The target was a type II toxin-antitoxin system RelE/ParE family toxin from Eggerthellaceae.

Target sequence: MLAPLYRPRAAYDLESIVIYLGEVQKVPKSARKVYDSIVEAIDHLCKTPELGRPFADERLSHQGYRSWLVSPYRIFYSFNSENLIVWRIIHTRQDIDDFAFIDIDD

Starting nanobody (VHH), numbered sequentially along the chain: EVQLVESGGGLVQPGGSLRLSCAASGFFHMLFSMSWVRQAPGKGLEWIGRIWMTGHIDYNPSLKSLVTISRDNSKNTLYLQMNSLRAEDTATYYCARVRLRRHHYDYWGQGTTVTVSS

Folding the sequences together gives this model.
Amino acid sequence: MLAPLYRPRAAYDLESIVIYLGEVQKVPKSARKVYDSIVEAIDHLCKTPELGRPFADERLSHQGYRSWLVSPYRIFYSFNSENLIVWRIIHTRQDIDDFAFIDIDD
Amino acid sequence: EVQLVESGGGLVQPGGSLRLSCAASGFFHMLFSMSWVRQAPGKGLEWIGRIWMTGHIDYNPSLKSLVTISRDNSKNTLYLQMNSLRAEDTATYYCARVRLRRHHYDYWGQGTTVTVSS
Repeated sequence: MLAPLYRPRAAYDLESIVIYLGEVQKVPKSARKVYDSIVEAIDHLCKTPELGRPFADERLSHQGYRSWLVSPYRIFYSFNSENLIVWRIIHTRQDIDDFAFIDIDD
Repeated sequence: EVQLVESGGGLVQPGGSLRLSCAASGFFHMLFSMSWVRQAPGKGLEWIGRIWMTGHIDYNPSLKSLVTISRDNSKNTLYLQMNSLRAEDTATYYCARVRLRRHHYDYWGQGTTVTVSS
């Protein structure tokens, strides 16, 4: 069972999601529900990291990334023998342009 | 509306222990990163530690052996346990909500004062 490791940008992504839902949209219970769903998905991936679909883009500085849908968000991650590394958590409509402009290595 | 209220401060003898509380309202604190900071009289702010939204806790290395941060999600409350208190731990203690991307605090409590005196 892998241990989750959130890269700084993934932590920023999750913060942005909970602020948007809880405070901009004024639906704090939805913010909690989305947070809980994302954390549960990451725990599930830690047990079976190969579940996510391989993800590749020529603009990425590394390969081996996978994605997992927790609608309407997508978790971008990789893993090694010890950790599940969470790189981004992006709304499916916010997608590839934001990802391509941000070096996934931070 | 977002509010943070610290409590549990007071007068304590050197060597004593104290647990401070930070009650959050208007948001679920477990969904955010939160910090404890303190300000001794006439001094600047000193960072004590941060609990990340993921549950990970970072401490100021100089205070790590003396403090423990915890939370109770059912009470929406953050705690600071302090042990082996000394006169230099006299300060106003604040909890604050962290904005990770901008490296600042967007909401602060009004603080609770701890006085350590023999």

All structures and binding outcomes described here were predicted by computation, and none was measured in an experiment.

## Variant 1: T54M+L100D

In the T54M+L100D variant, predicted binding was weaker than in the starting design, which remained the running best. Beforehand, Thr54 in the binder's CDR2 had rested against target Tyr6. Leu100 in CDR3 had packed against target Ala11, Tyr12 and Glu15, with a backbone hydrogen bond to that glutamate.

The variant could not be placed reliably on the target. Aspartate at position 100 plausibly removed nonpolar packing and brought a negative charge near target Glu15, but the effects of the two changes could not be separated.

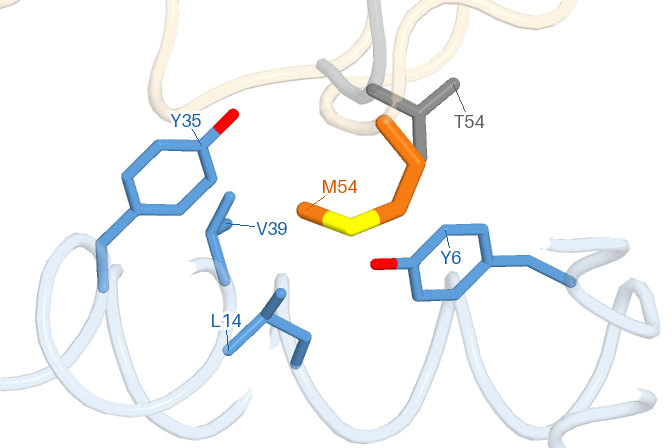
Close-up of T54M, with the old side chain in gray, the new one in orange, and target Tyr6, Leu14, Tyr35 and Val39 in blue. Dashes in these pictures mark polar contacts in a single prediction; the text counts only contacts that most of the models share.

## Variant 2: R101L

Against the running best, R101L was predicted to be equivalent. Arg101 in the binder's CDR3 had leaned on target Tyr12 while sitting near the like charge of target Arg9. Leucine removed that repulsion but only grazed target Tyr12 and Glu15. The electrostatic relief and the lost packing may have cancelled, and the change was not kept.

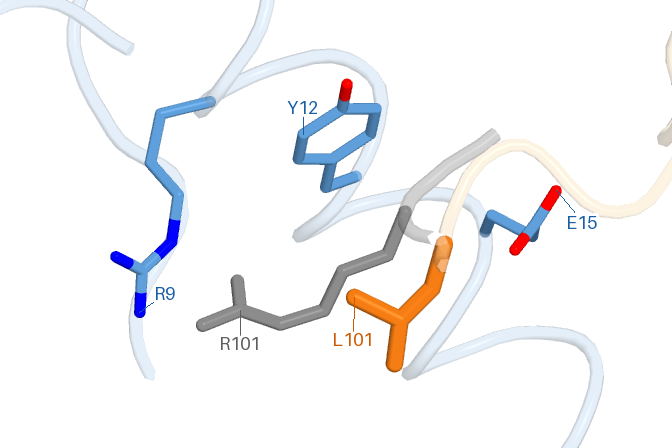
Close-up of R101L with target Arg9, Tyr12 and Glu15.

## Variant 3: R101Y

R101Y gave a binder modelled as likely on par with the running best. Tyrosine preserved the packing against target Tyr12 and added a backbone hydrogen bond to target Glu15, against which binder Arg99 now also packed. These additions brought no clear benefit, suggesting that position 101 was tolerant rather than decisive. Arginine stayed.

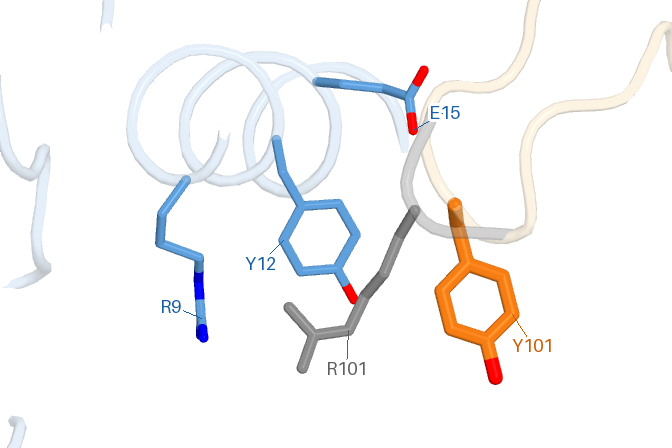
Close-up of R101Y with target Arg9, Tyr12 and Glu15.

## Variant 4: M30D

The predicted outcome of M30D was a gain in binding. Met30 in the binder's CDR1 had lain against target Tyr35, whereas aspartate formed a salt bridge with Arg32 on a target helix. The charge pair apparently outweighed the packing given up, which included that of binder Leu31 with target Ala31 and binder Met53 with target Glu15. This variant became the running best.

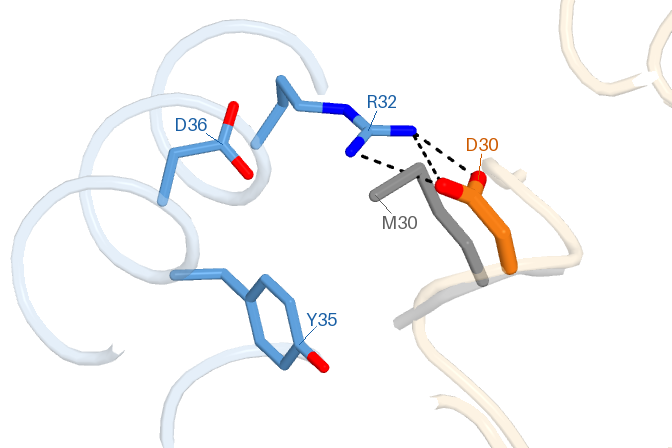
Close-up of M30D with target Arg32, Tyr35 and Asp36.

## Variant 5: L31W+F32S

For L31W+F32S, the prediction pointed to a large loss in affinity. Both CDR1 residues had covered largely nonpolar surface: binder Leu31 met target Val18, Arg32 and Tyr35, and binder Phe32 met target Val18 and Ile19.

No dependable bound arrangement emerged for the variant. Tryptophan may have been too bulky for the leucine's place, and serine too small and polar to replace a ring. Either could have caused the loss, and both were dropped.

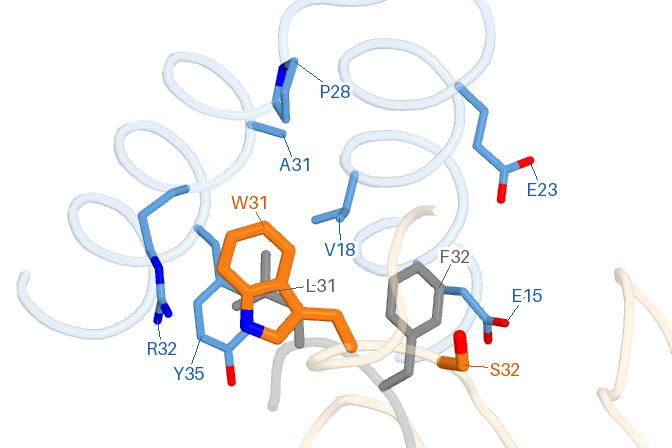
Close-up of L31W+F32S with target residues including Val18, Ala31, Arg32 and Tyr35.

## Variant 6: R99Y

In the R99Y variant, computed binding was far weaker than in the running best. Arg99 in the binder's CDR3 had packed against target Glu15 and Ile19 and formed a salt bridge with the glutamate. A neutral, rigid ring could supply neither arginine's charge nor its flexibility, which may have mattered in this design. The variant's position on the target was too uncertain to confirm this, and arginine was retained.

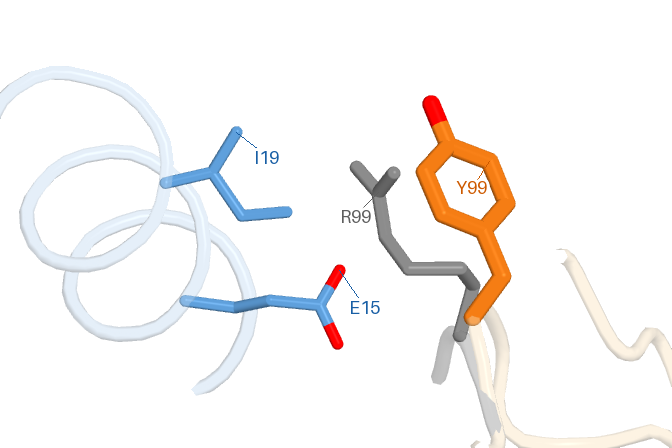
Close-up of R99Y, laid onto the earlier design's pose, with target Glu15 and Ile19.

## Variant 7: H103N+H104R

Compared with the running best, H103N+H104R was predicted to bind more strongly. Neither of these CDR3 positions touched the target consistently before or after, so the contacts did not explain the gain. An effect on loop shape or overall charge was possible, but neither change could be credited alone. Both joined M30D in the running best.

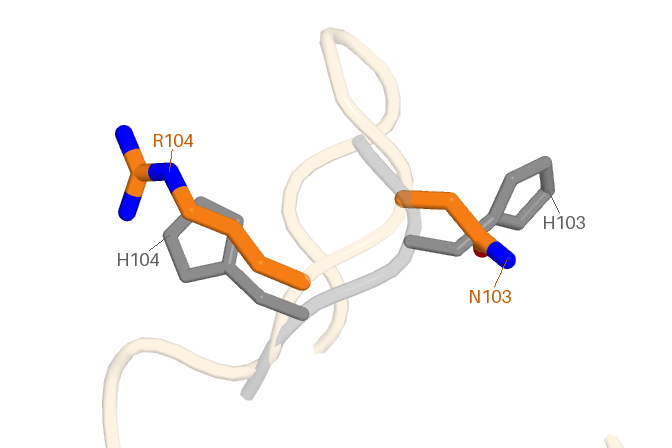
Close-up of H103N+H104R, with no target residue near enough to be drawn.

## Variant 8: D30E

D30E gave a binder modelled as likely looser than the running best. Glutamate kept the salt bridge with target Arg32, and binder Met53 gained a backbone hydrogen bond to target Tyr35, so the contacts showed no obvious defect. The longer side chain may have been more costly to hold in place. Charge alone did not seem sufficient, and aspartate stayed.

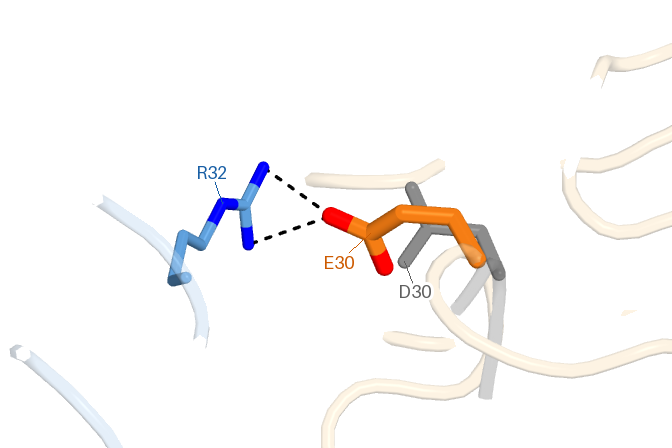
Close-up of D30E with target Arg32.

## Variant 9: D30L

The computed outcome of D30L was a loss of binding. Leucine exchanged the salt bridge for packing against target Arg32 and Tyr35. Elsewhere, binder Leu31 regained contact with target Ala31, and binder Met53 gained packing with target Glu15 and a backbone hydrogen bond to target Tyr35. These contacts apparently did not make up for aspartate's charge pair, and the change was discarded.

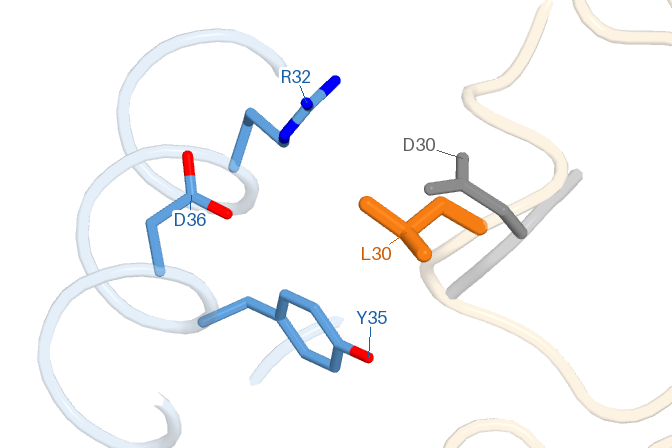
Close-up of D30L with target Arg32, Tyr35 and Asp36.

## Variant 10: D30L+R99Y

For D30L+R99Y, the prediction suggested a steep drop in affinity. The changes removed the salt bridges from binder Asp30 to target Arg32 and from binder Arg99 to target Glu15, and the complex could no longer be modelled with confidence. Each change had been unfavorable alone, and there was no sign that one compensated for the other. The running best stood.

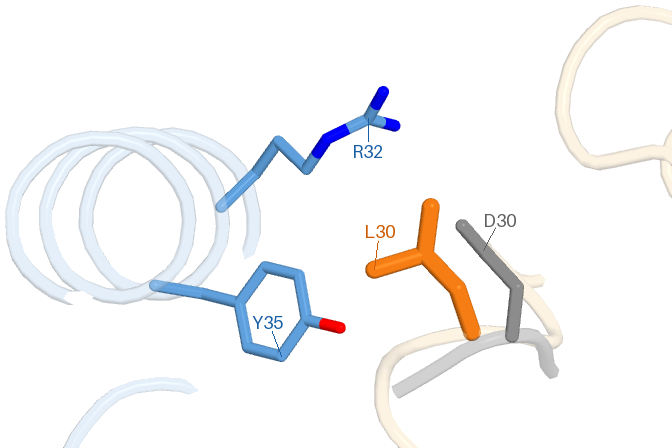
Close-up of the D30L change in this variant, with target Arg32 and Tyr35.

## Variant 11: R99H

In the R99H variant, binding was expected to be much weaker than in the running best. Histidine, shorter than arginine and mostly uncharged at neutral pH, lost the salt bridge and only brushed target Glu15 and Ile19. Binder Met53 picked up packing against target Glu15, but this seemingly could not offset losing both charge and close packing at position 99. The change was not kept.

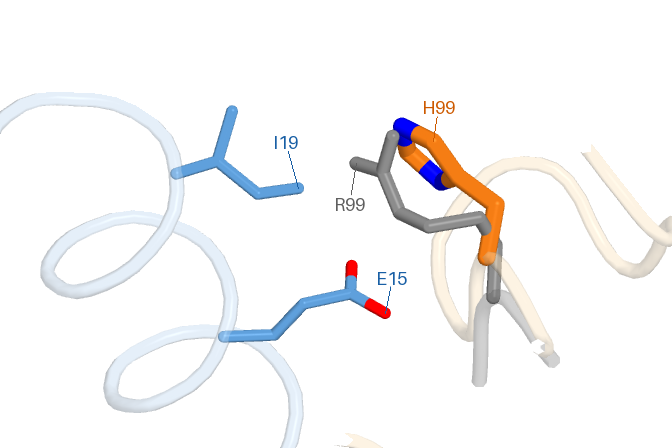
Close-up of R99H with target Glu15 and Ile19.

## Variant 12: F32V

Set against the running best, F32V was predicted to bind far more weakly. The ring of binder Phe32 had spanned target Glu15, Val18 and Ile19, and with valine no trustworthy placement was found. Because valine is also hydrophobic, the loss suggested that this site needed the size or flat face of the ring. Phenylalanine remained.

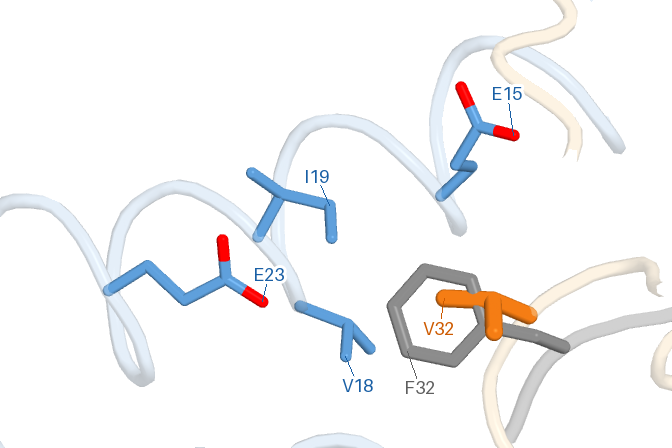
Close-up of F32V with target Glu15, Val18, Ile19 and Glu23.

## Variant 13: M53L

The predicted outcome of M53L was a large gain in binding. In the running best, Met53 of CDR2 had made only glancing contact with target Ala11, Leu14 and Tyr35. Leucine settled against target Ala11, Leu14 and Glu15 and made a backbone hydrogen bond to target Tyr35.

Other binder residues engaged too: Asp30 gained a backbone hydrogen bond to target Tyr35, Leu31 met target Ala31, and Trp52 met target Ala11. Branched and less flexible than methionine, leucine probably fitted this surface better and helped seat both CDR1 and CDR2. The change was carried into the running best.

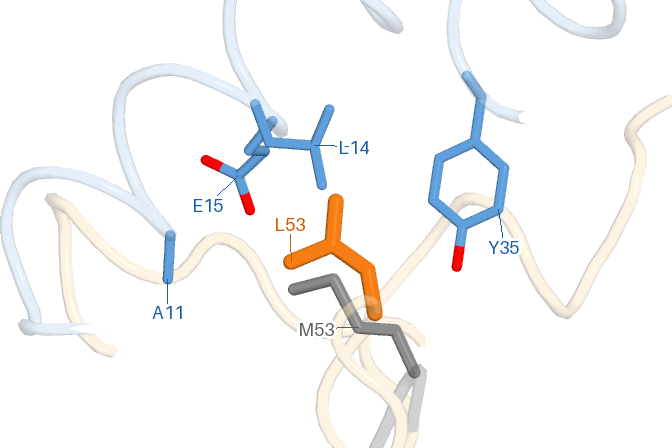
Close-up of M53L with target Ala11, Leu14, Glu15 and Tyr35.

## Variant 14: R99F

For R99F, the modelling indicated a large loss in affinity. Phenylalanine still lay against target Ile19 but could not form the salt bridge with target Glu15. Binder Asp30 also lost its backbone hydrogen bond to target Tyr35, and binder Leu53 and Leu100 lost their packing with target Ala11.

New contacts from binder Phe32, Trp52 and Leu53 to target Glu23, Tyr12 and Tyr35, respectively, did not compensate. The ring may have shifted the interface into a poorer fit, and the change was rejected.

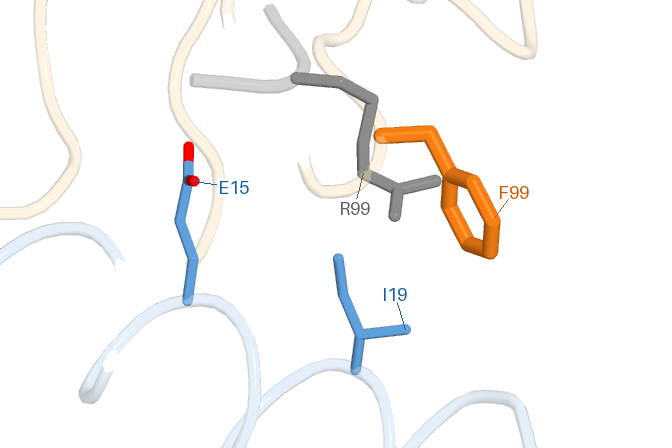
Close-up of R99F with target Glu15 and Ile19.

## Variant 15: R99H

R99H, now made with Leu53 in the binder, was modelled as likely on par with the running best. Histidine again lost the salt bridge to target Glu15, but this time stayed packed against target Ile19. Binder Phe32 gained contact with target Glu23, and binder Arg101 traded packing with target Tyr12 for a backbone hydrogen bond to target Glu15.

The same change had been very costly before M53L, so a better seated CDR2 may have made the salt bridge less essential. With no predicted gain, arginine stayed.

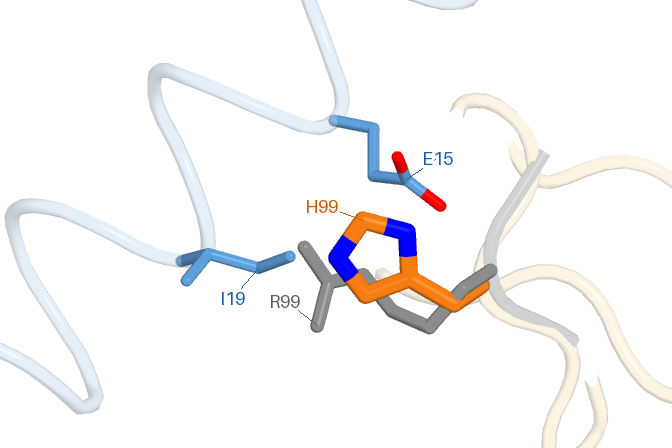
Close-up of R99H with target Glu15 and Ile19.

## Variant 16: D30Y

In the D30Y variant, predicted binding was about as strong as in the running best. Tyrosine gave up the salt bridge with target Arg32 but kept the backbone hydrogen bond to target Tyr35. It also spread across target Arg32, Tyr35 and Asp36 and hydrogen-bonded to the last of these. This mix of packing and polar contact apparently balanced the lost charge pair, and the change was not adopted.

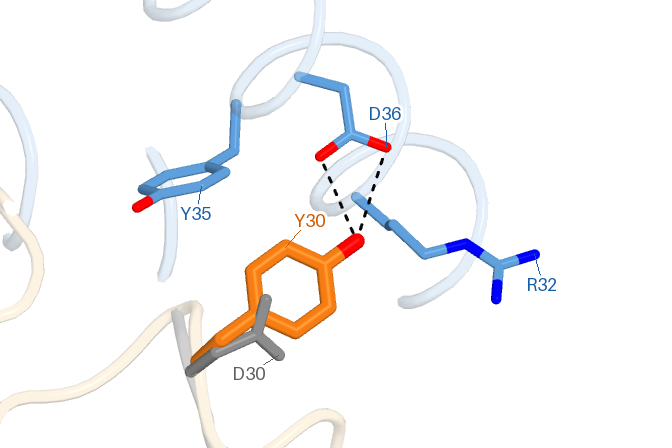
Close-up of D30Y with target Arg32, Tyr35 and Asp36.

## The final design and what the target favored

The best design overall carried M30D+M53L+H103N+H104R. It had a confidently modelled interface and was predicted to bind far better than the starting nanobody.

Final sequence: EVQLVESGGGLVQPGGSLRLSCAASGFFHDLFSMSWVRQAPGKGLEWIGRIWLTGHIDYNPSLKSLVTISRDNSKNTLYLQMNSLRAEDTATYYCARVRLRRNRYDYWGQGTTVTVSS

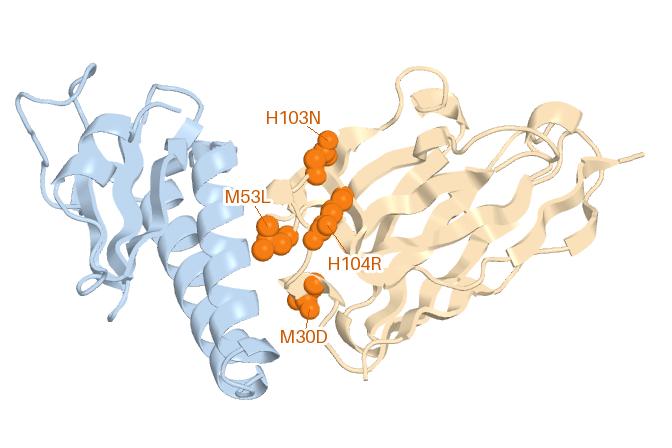
The whole final complex, with the target in pale blue, the binder in pale orange, and side chains that differ from the start as orange spheres.

The predictions favored a closely fitted hydrophobic core against the target's helices. Binder Leu31 and Phe32 covered the surface around target Val18, Ile19 and Tyr35, while binder Leu53 and Leu100 covered the stretch from target Ala11 to Glu15. Shape appeared to matter as much as hydrophobicity, since phenylalanine was strongly preferred to valine at position 32, and leucine to methionine at position 53.

Around this core, the predictions favored complementary charges: binder Asp30 facing target Arg32, and binder Arg99 facing target Glu15. With Leu53 in the binder, tyrosine at 30 or histidine at 99 served about as well. Binder Arg97 paired with target Glu23, and binder Phe28 lay against target Pro28 and Arg32, although neither was varied. Binder position 101 tolerated leucine or tyrosine, and Asn103 and Arg104 were favored as a pair without steady target contact.

The predictions argued against glutamate or leucine at binder position 30, tyrosine or phenylalanine at 99, histidine at 99 alongside Met53, and a small side chain at 32. Tryptophan at 31, methionine at 54 and aspartate at 100 also warranted caution, though each appeared only within an unfavorable pair of changes.